Q: What is the target, and where does the binder sit on it?

A: It is a DUF1829 domain-containing protein from Lactobacillus, possibly just one domain. The site spans strands, loops and a helical stretch, mixing hydrophobic and charged side chains. All structures and outcomes here are computed predictions, with no lab measurement behind them.

Q: The target sequence is: YNNIPVGEDLSLLGKSGRNSKFDIVVGRTRKKPQQAIKVVNTPINSNIANPLFRIIDVRESQPKTEFSVIANNINSPVSSDFKSAFKNYNIPVYSWSEREQWLSKFKLAM

The starting nanobody is: QVQLVESGGGLVQVGGSLRLSCVVSGSIFMASIYGWYRQAPGKRREMVADIFGKYFIHYAGSVKGRFTISRDNAKKTSYLQMNNVKPEDTGVYYCRLLGADKYWGQGTQVTVSS

Numbering is sequential along each chain, not by an antibody scheme. In the starting binder, A31 grazes target V6, E8, I24 and M110, D50 forms a salt bridge with target R99, and Y103 has no steady contact. What's the likely effect of A31E, D50P and Y103M?

A: A predicted loss in binding, with no reliable pose. Losing the salt bridge or placing an acid near target E8 could each hurt, but their effects can't be separated.

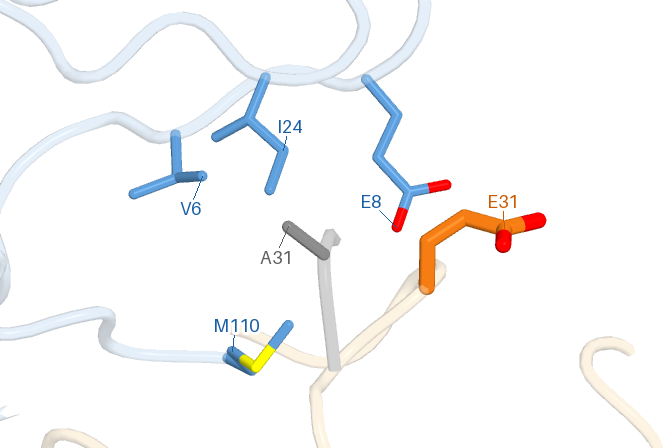
A31E laid onto the earlier pose near target V6, E8, I24 and M110, with the old side chain gray, the new one orange and target residues blue. Only one of the repeated predictions is pictured each time, with dashes for its possible hydrogen bonds; the text goes by what most predictions agree on, which may be fewer bonds.

Q: Binder Y55 hydrogen-bonds to target D9 and D23, F56 packs against target V39, I70, A71, N72 and W96, and L98 brushes target L103. Tag the variant with Y55V, F56Y and L98I as better, worse or a tie.

A: Worse, by prediction, and its placement is uncertain. Valine's side chain cannot hydrogen-bond, which may contribute.

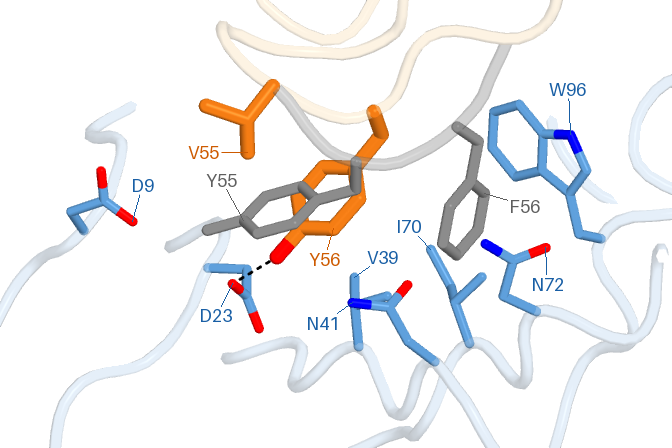
F56Y and Y55V near target D9, D23, V39, I70 and W96.

Q: Binder I28, in CDR1, rests on target M110. Could you check whether I28Y gives the target a stronger partner than the current lead?

A: No, a predicted equivalent, so the starting design stays. The tyrosine rests on target N3 instead, and binder S32 gains a hydrogen bond to target E8. One peripheral contact seems to replace another.

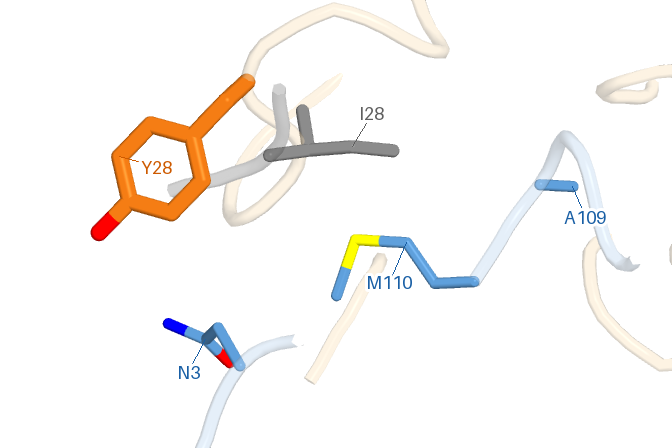
I28Y beside target N3, A109 and M110.

Q: Binder K54, in CDR2, forms a salt bridge with target D9. Is the K54R variant worse at binding than the current lead?

A: No, it's predicted to be better, and it becomes the current lead. Arginine keeps the bridge, and binder Y55 gains packing on target I24. The broader charged group may pair more comfortably with aspartate here.

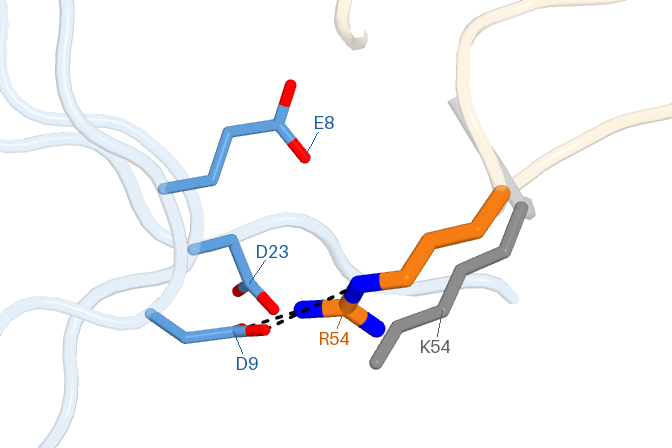
K54R beside target E8, D9 and D23.

Q: Binder I33 packs against target W96 and L103. Binder Y55 now hydrogen-bonds to the backbone of target D23 and touches I24 and V39. True or false: I33D with Y55S would boost affinity.

A: False; predicted affinity falls sharply, and no dependable pose emerges. A charge against hydrophobic side chains is plausibly costly, though losing the tyrosine ring could matter too.

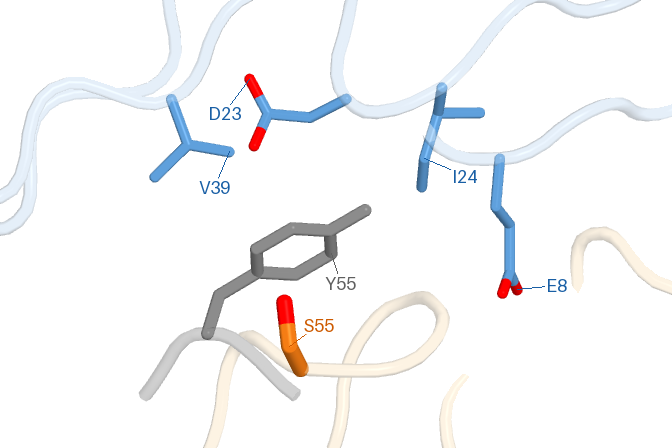
Y55S near target E8, D23, I24 and V39.

Q: Binder A31 touches target I24, and its backbone hydrogen-bonds to target E8. Y55 lies against target D23, and F56 covers target V39, V40, N41, I70, N72 and W96. Does a variant with A31I, Y55T and F56L bind more tightly than the current lead?

A: Yes, more tightly in the model, and all three changes carry forward. The pose shifts. I31 packs on target V6, I24 and F106, T55 hydrogen-bonds to target D23 and makes a backbone hydrogen bond with N41, and L56 keeps target V39, N72 and W96. A larger hydrophobic residue in CDR1 and smaller ones in CDR2 may let the binder settle differently.

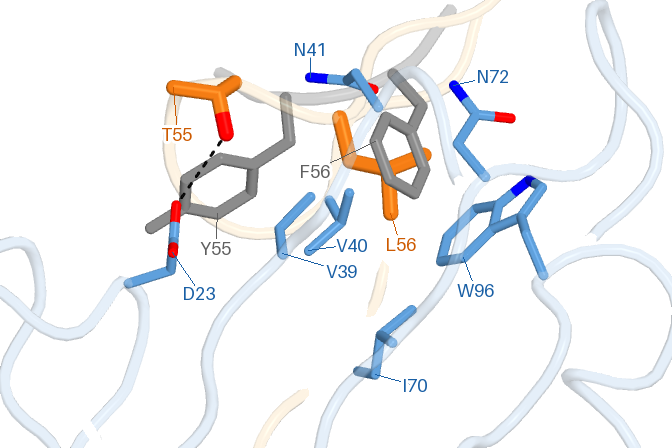
F56L and Y55T near target D23, V39, N41, N72 and W96.

Q: Binder R54 pairs with target D9, L56 sits on target V39, N72 and W96, and A100 touches target K107. What's the likely effect of R54K, L56F and A100G?

A: A loss in binding is expected. K54 touches target E8 and D9 without a salt bridge, and G100 only skims the target. F56 adds target I70, but binder T55 loses its hydrogen bonds. The lost polar pairing may outweigh the added packing.

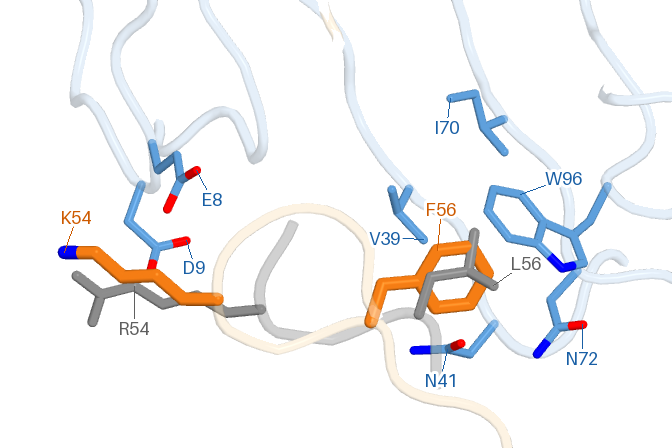
L56F and R54K near target D9, V39, I70, N72 and W96.

Q: Binder M30 packs on target F106 and K107, R54 pairs with target D9, and K102 pairs with target E100. How would you tag M30S, R54K and K102Q together?

A: A predicted tie, so the current lead stands. S30 still touches target K107, K54 keeps the salt bridge, and Q102 has no steady contact. Binder F29 gains a backbone hydrogen bond with target L108, perhaps offsetting the losses. Lysine thus seems workable at 54 in some settings.

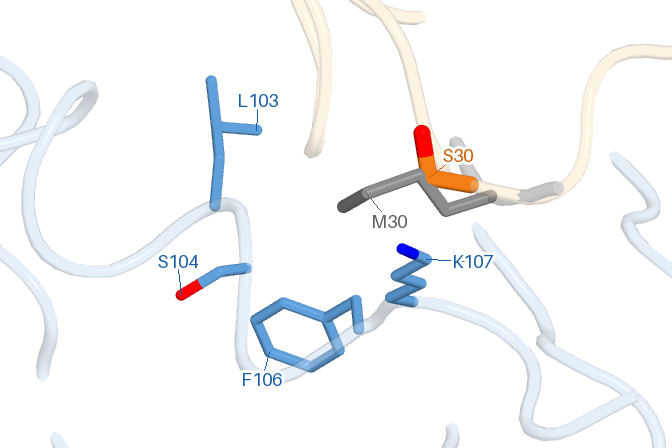
M30S near target L103, S104, F106 and K107.

Q: Binder I31 lies against target V6, I24 and F106. Would I31A give the target a stronger partner?

A: No, a much weaker one is predicted. Alanine merely grazes target L103, and binder T55 loses its backbone hydrogen bond with target N41. This lone change suggests that filling the hydrophobic patch anchors the current pose.

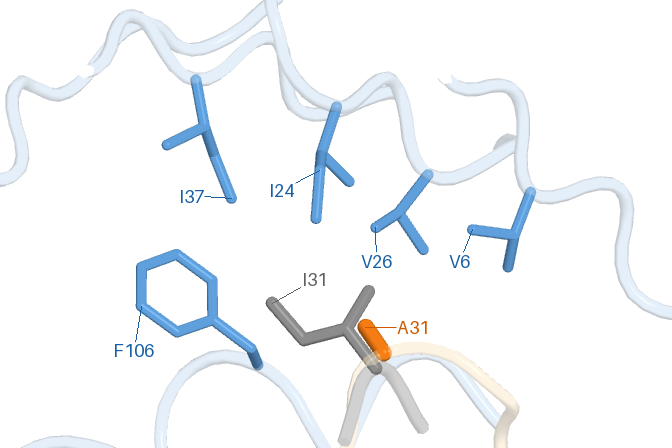
I31A among target V6, I24, V26, I37 and F106.

Q: Binder M30 rests on target F106 and K107, G53 brushes target E8 and I24, and R96 brushes target E100. Is a variant with M30E, G53P and R96E worse than the current lead?

A: Yes, far worse by prediction. The pose shifts: E30 touches target V6, P53 presses on target E8 and I24, and E96 has no steady contact. Binder T55 loses its hydrogen bonds. Proline may distort CDR2, and new acids may suit a site with its own acids poorly.

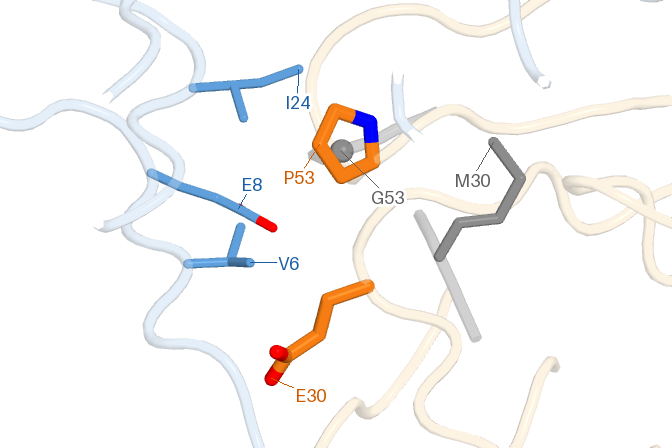
M30E and G53P near target V6, E8 and I24, with the old binder laid onto the new pose.

Q: Binder T55 hydrogen-bonds with target D23 and N41. True or false: T55Y would boost affinity.

A: False; predicted affinity goes down. Tyrosine makes only faint contact with either, and binder H58 loses its hydrogen bonds to target N72 and W96. The ring that sat here in the starting pose seems too bulky for the shifted one.

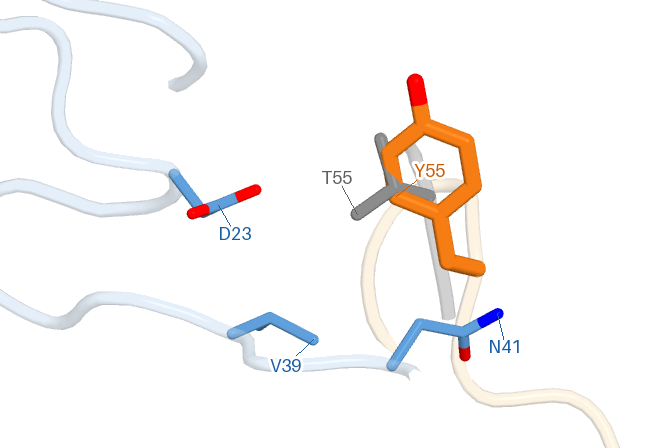
T55Y beside target D23, V39 and N41.

Q: With binder I31 on target V6, I24 and F106, and T55 bonded to target D23 and N41, does combining I31A and T55Y give tighter predicted binding?

A: No, much looser binding is expected, with no trustworthy pose. Each change is unfavorable alone, and restoring both starting residues brings no rescue, presumably because both supports go at once.

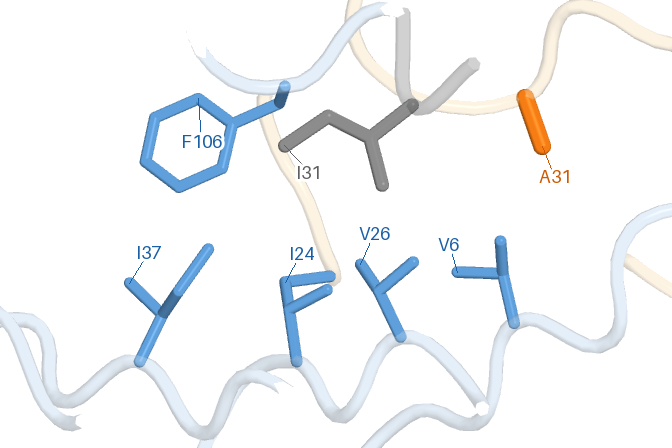
I31A laid onto the earlier pose among target V6, I24, V26, I37 and F106.

Q: Binder F29 touches target N2 and M110, F52 packs on target I24, V39, I70 and W96, and G53 skims target E8 and I24. What's the likely effect of F29T, F52Y and G53H?

A: Binding is predicted to weaken. The pose shifts, T29 meets target L108, and Y52 loses target V39. H53 hydrogen-bonds to the backbone of target D23, while binder T55 loses its bond to that residue. Added bulk may crowd CDR2.

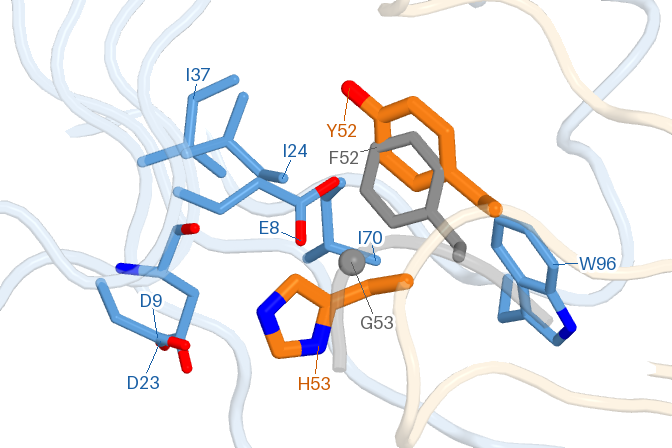
F52Y and G53H near target E8, D23, I24, I70 and W96.

Q: Binder D50 forms a salt bridge with target R99. Is D50I better, worse or a tie?

A: Much worse, as modelled, and the binder can't be placed with confidence. Isoleucine cannot balance the arginine's charge, so this isolated change suggests the pairing matters.

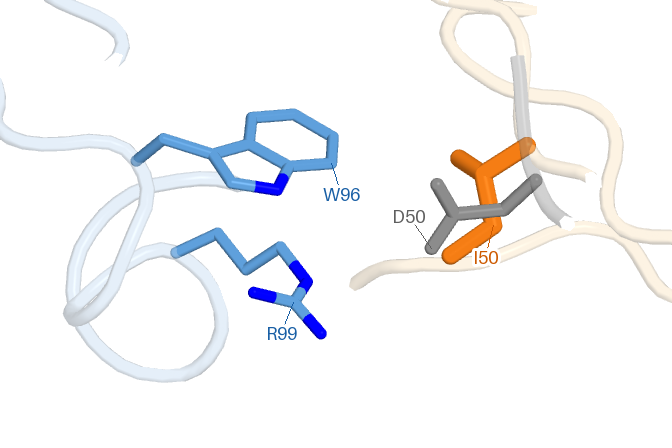
D50I beside target W96 and R99.

Q: Binder F29 rests on target N2 and M110, F52 on target I24, V39, I70 and W96, and A100 on target K107. Could you check whether F29Y, F52S and A100P make a stronger partner?

A: No, a far weaker one by prediction, with an unresolved pose. Serine probably leaves a hydrophobic patch uncovered, though either other change could contribute.

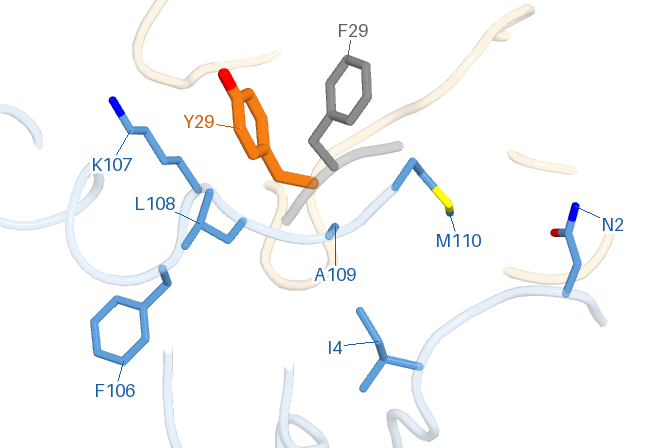
F29Y near target N2, I4, F106, L108 and M110.

Q: Binder S27 touches target N2, G53 skims target E8 and I24, and T55 bonds with target D23 and N41. Is a variant with S27N, G53S and T55N worse than the current lead?

A: No, it's predicted to be better, and it becomes the current lead. S53 adds a hydrogen bond to target D23, N55 keeps threonine's bonds, and N27 only brushes target N2. Binder I31 trades target I24 for V26 and I37. Small polar groups plausibly suit the aspartate, but no single change can take the credit.

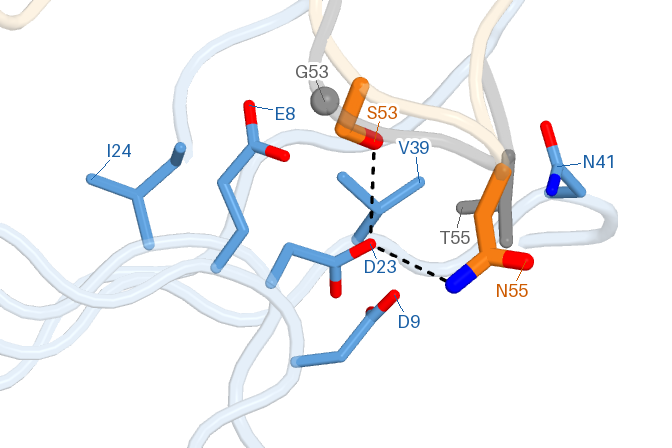
T55N and G53S near target E8, D9, D23, I24 and N41.

Q: Binder G26 has no steady contact, and F52 packs on target I24, I37, V39, I70 and W96. True or false: G26Y with F52L would boost affinity.

A: True, predicted affinity goes up, and both changes are kept. Y26 grazes target Y1, and L52 retains target I24 and W96. Binder M30 gains target K32 and F106 but leaves V6. These contacts don't clearly explain the gain.

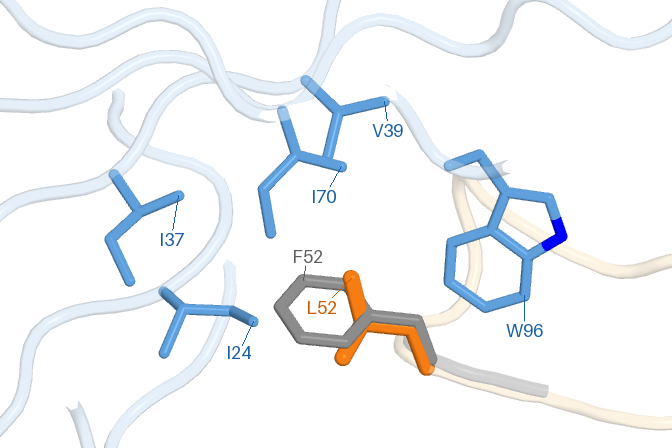
F52L among target I24, I37, V39, I70 and W96.

Q: Which design is best overall?

A: That last variant, with a confidently modelled interface and far better predicted binding than the start. It carries G26Y, S27N, A31I, F52L, G53S, K54R, Y55N and F56L.

Its sequence is: QVQLVESGGGLVQVGGSLRLSCVVSYNIFMISIYGWYRQAPGKRREMVADILSRNLIHYAGSVKGRFTISRDNAKKTSYLQMNNVKPEDTGVYYCRLLGADKYWGQGTQVTVSS

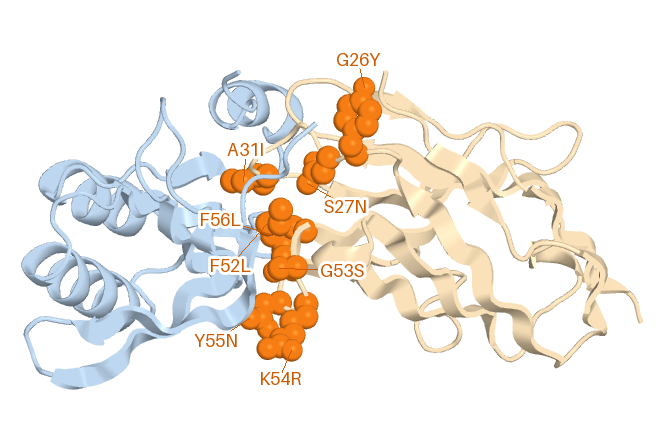
The final complex, with the target pale blue, the binder pale orange and side chains that differ from the start as orange spheres.

Q: What does this target want from a binder?

A: The predictions favor hydrophobic packing bordered by matched polar groups. Binder position 31 wants a substantial hydrophobic side chain, such as isoleucine, near target I37 and F106. Binder I33, L52 and L56 surround target W96, and aromatic rings seem unnecessary at 52 and 56.

They also favor small hydrogen-bonding residues at binder 53 and 55 facing target D23, and a positive charge at 54, preferably arginine, for target D9. Binder H58 hydrogen-bonds to target N72 and W96. Aspartate at binder 50 looks worth keeping, although its bridge to target R99 is not among the final design's modelled contacts. Binder positions 28, 30 and 102 appear more tolerant.

In this pose, the predictions argue against alanine at binder 31, tyrosine at 55 and isoleucine at 50. Prolines in CDR2, acids in CDR1 and serine at 52 also look risky, though they appear only alongside other changes.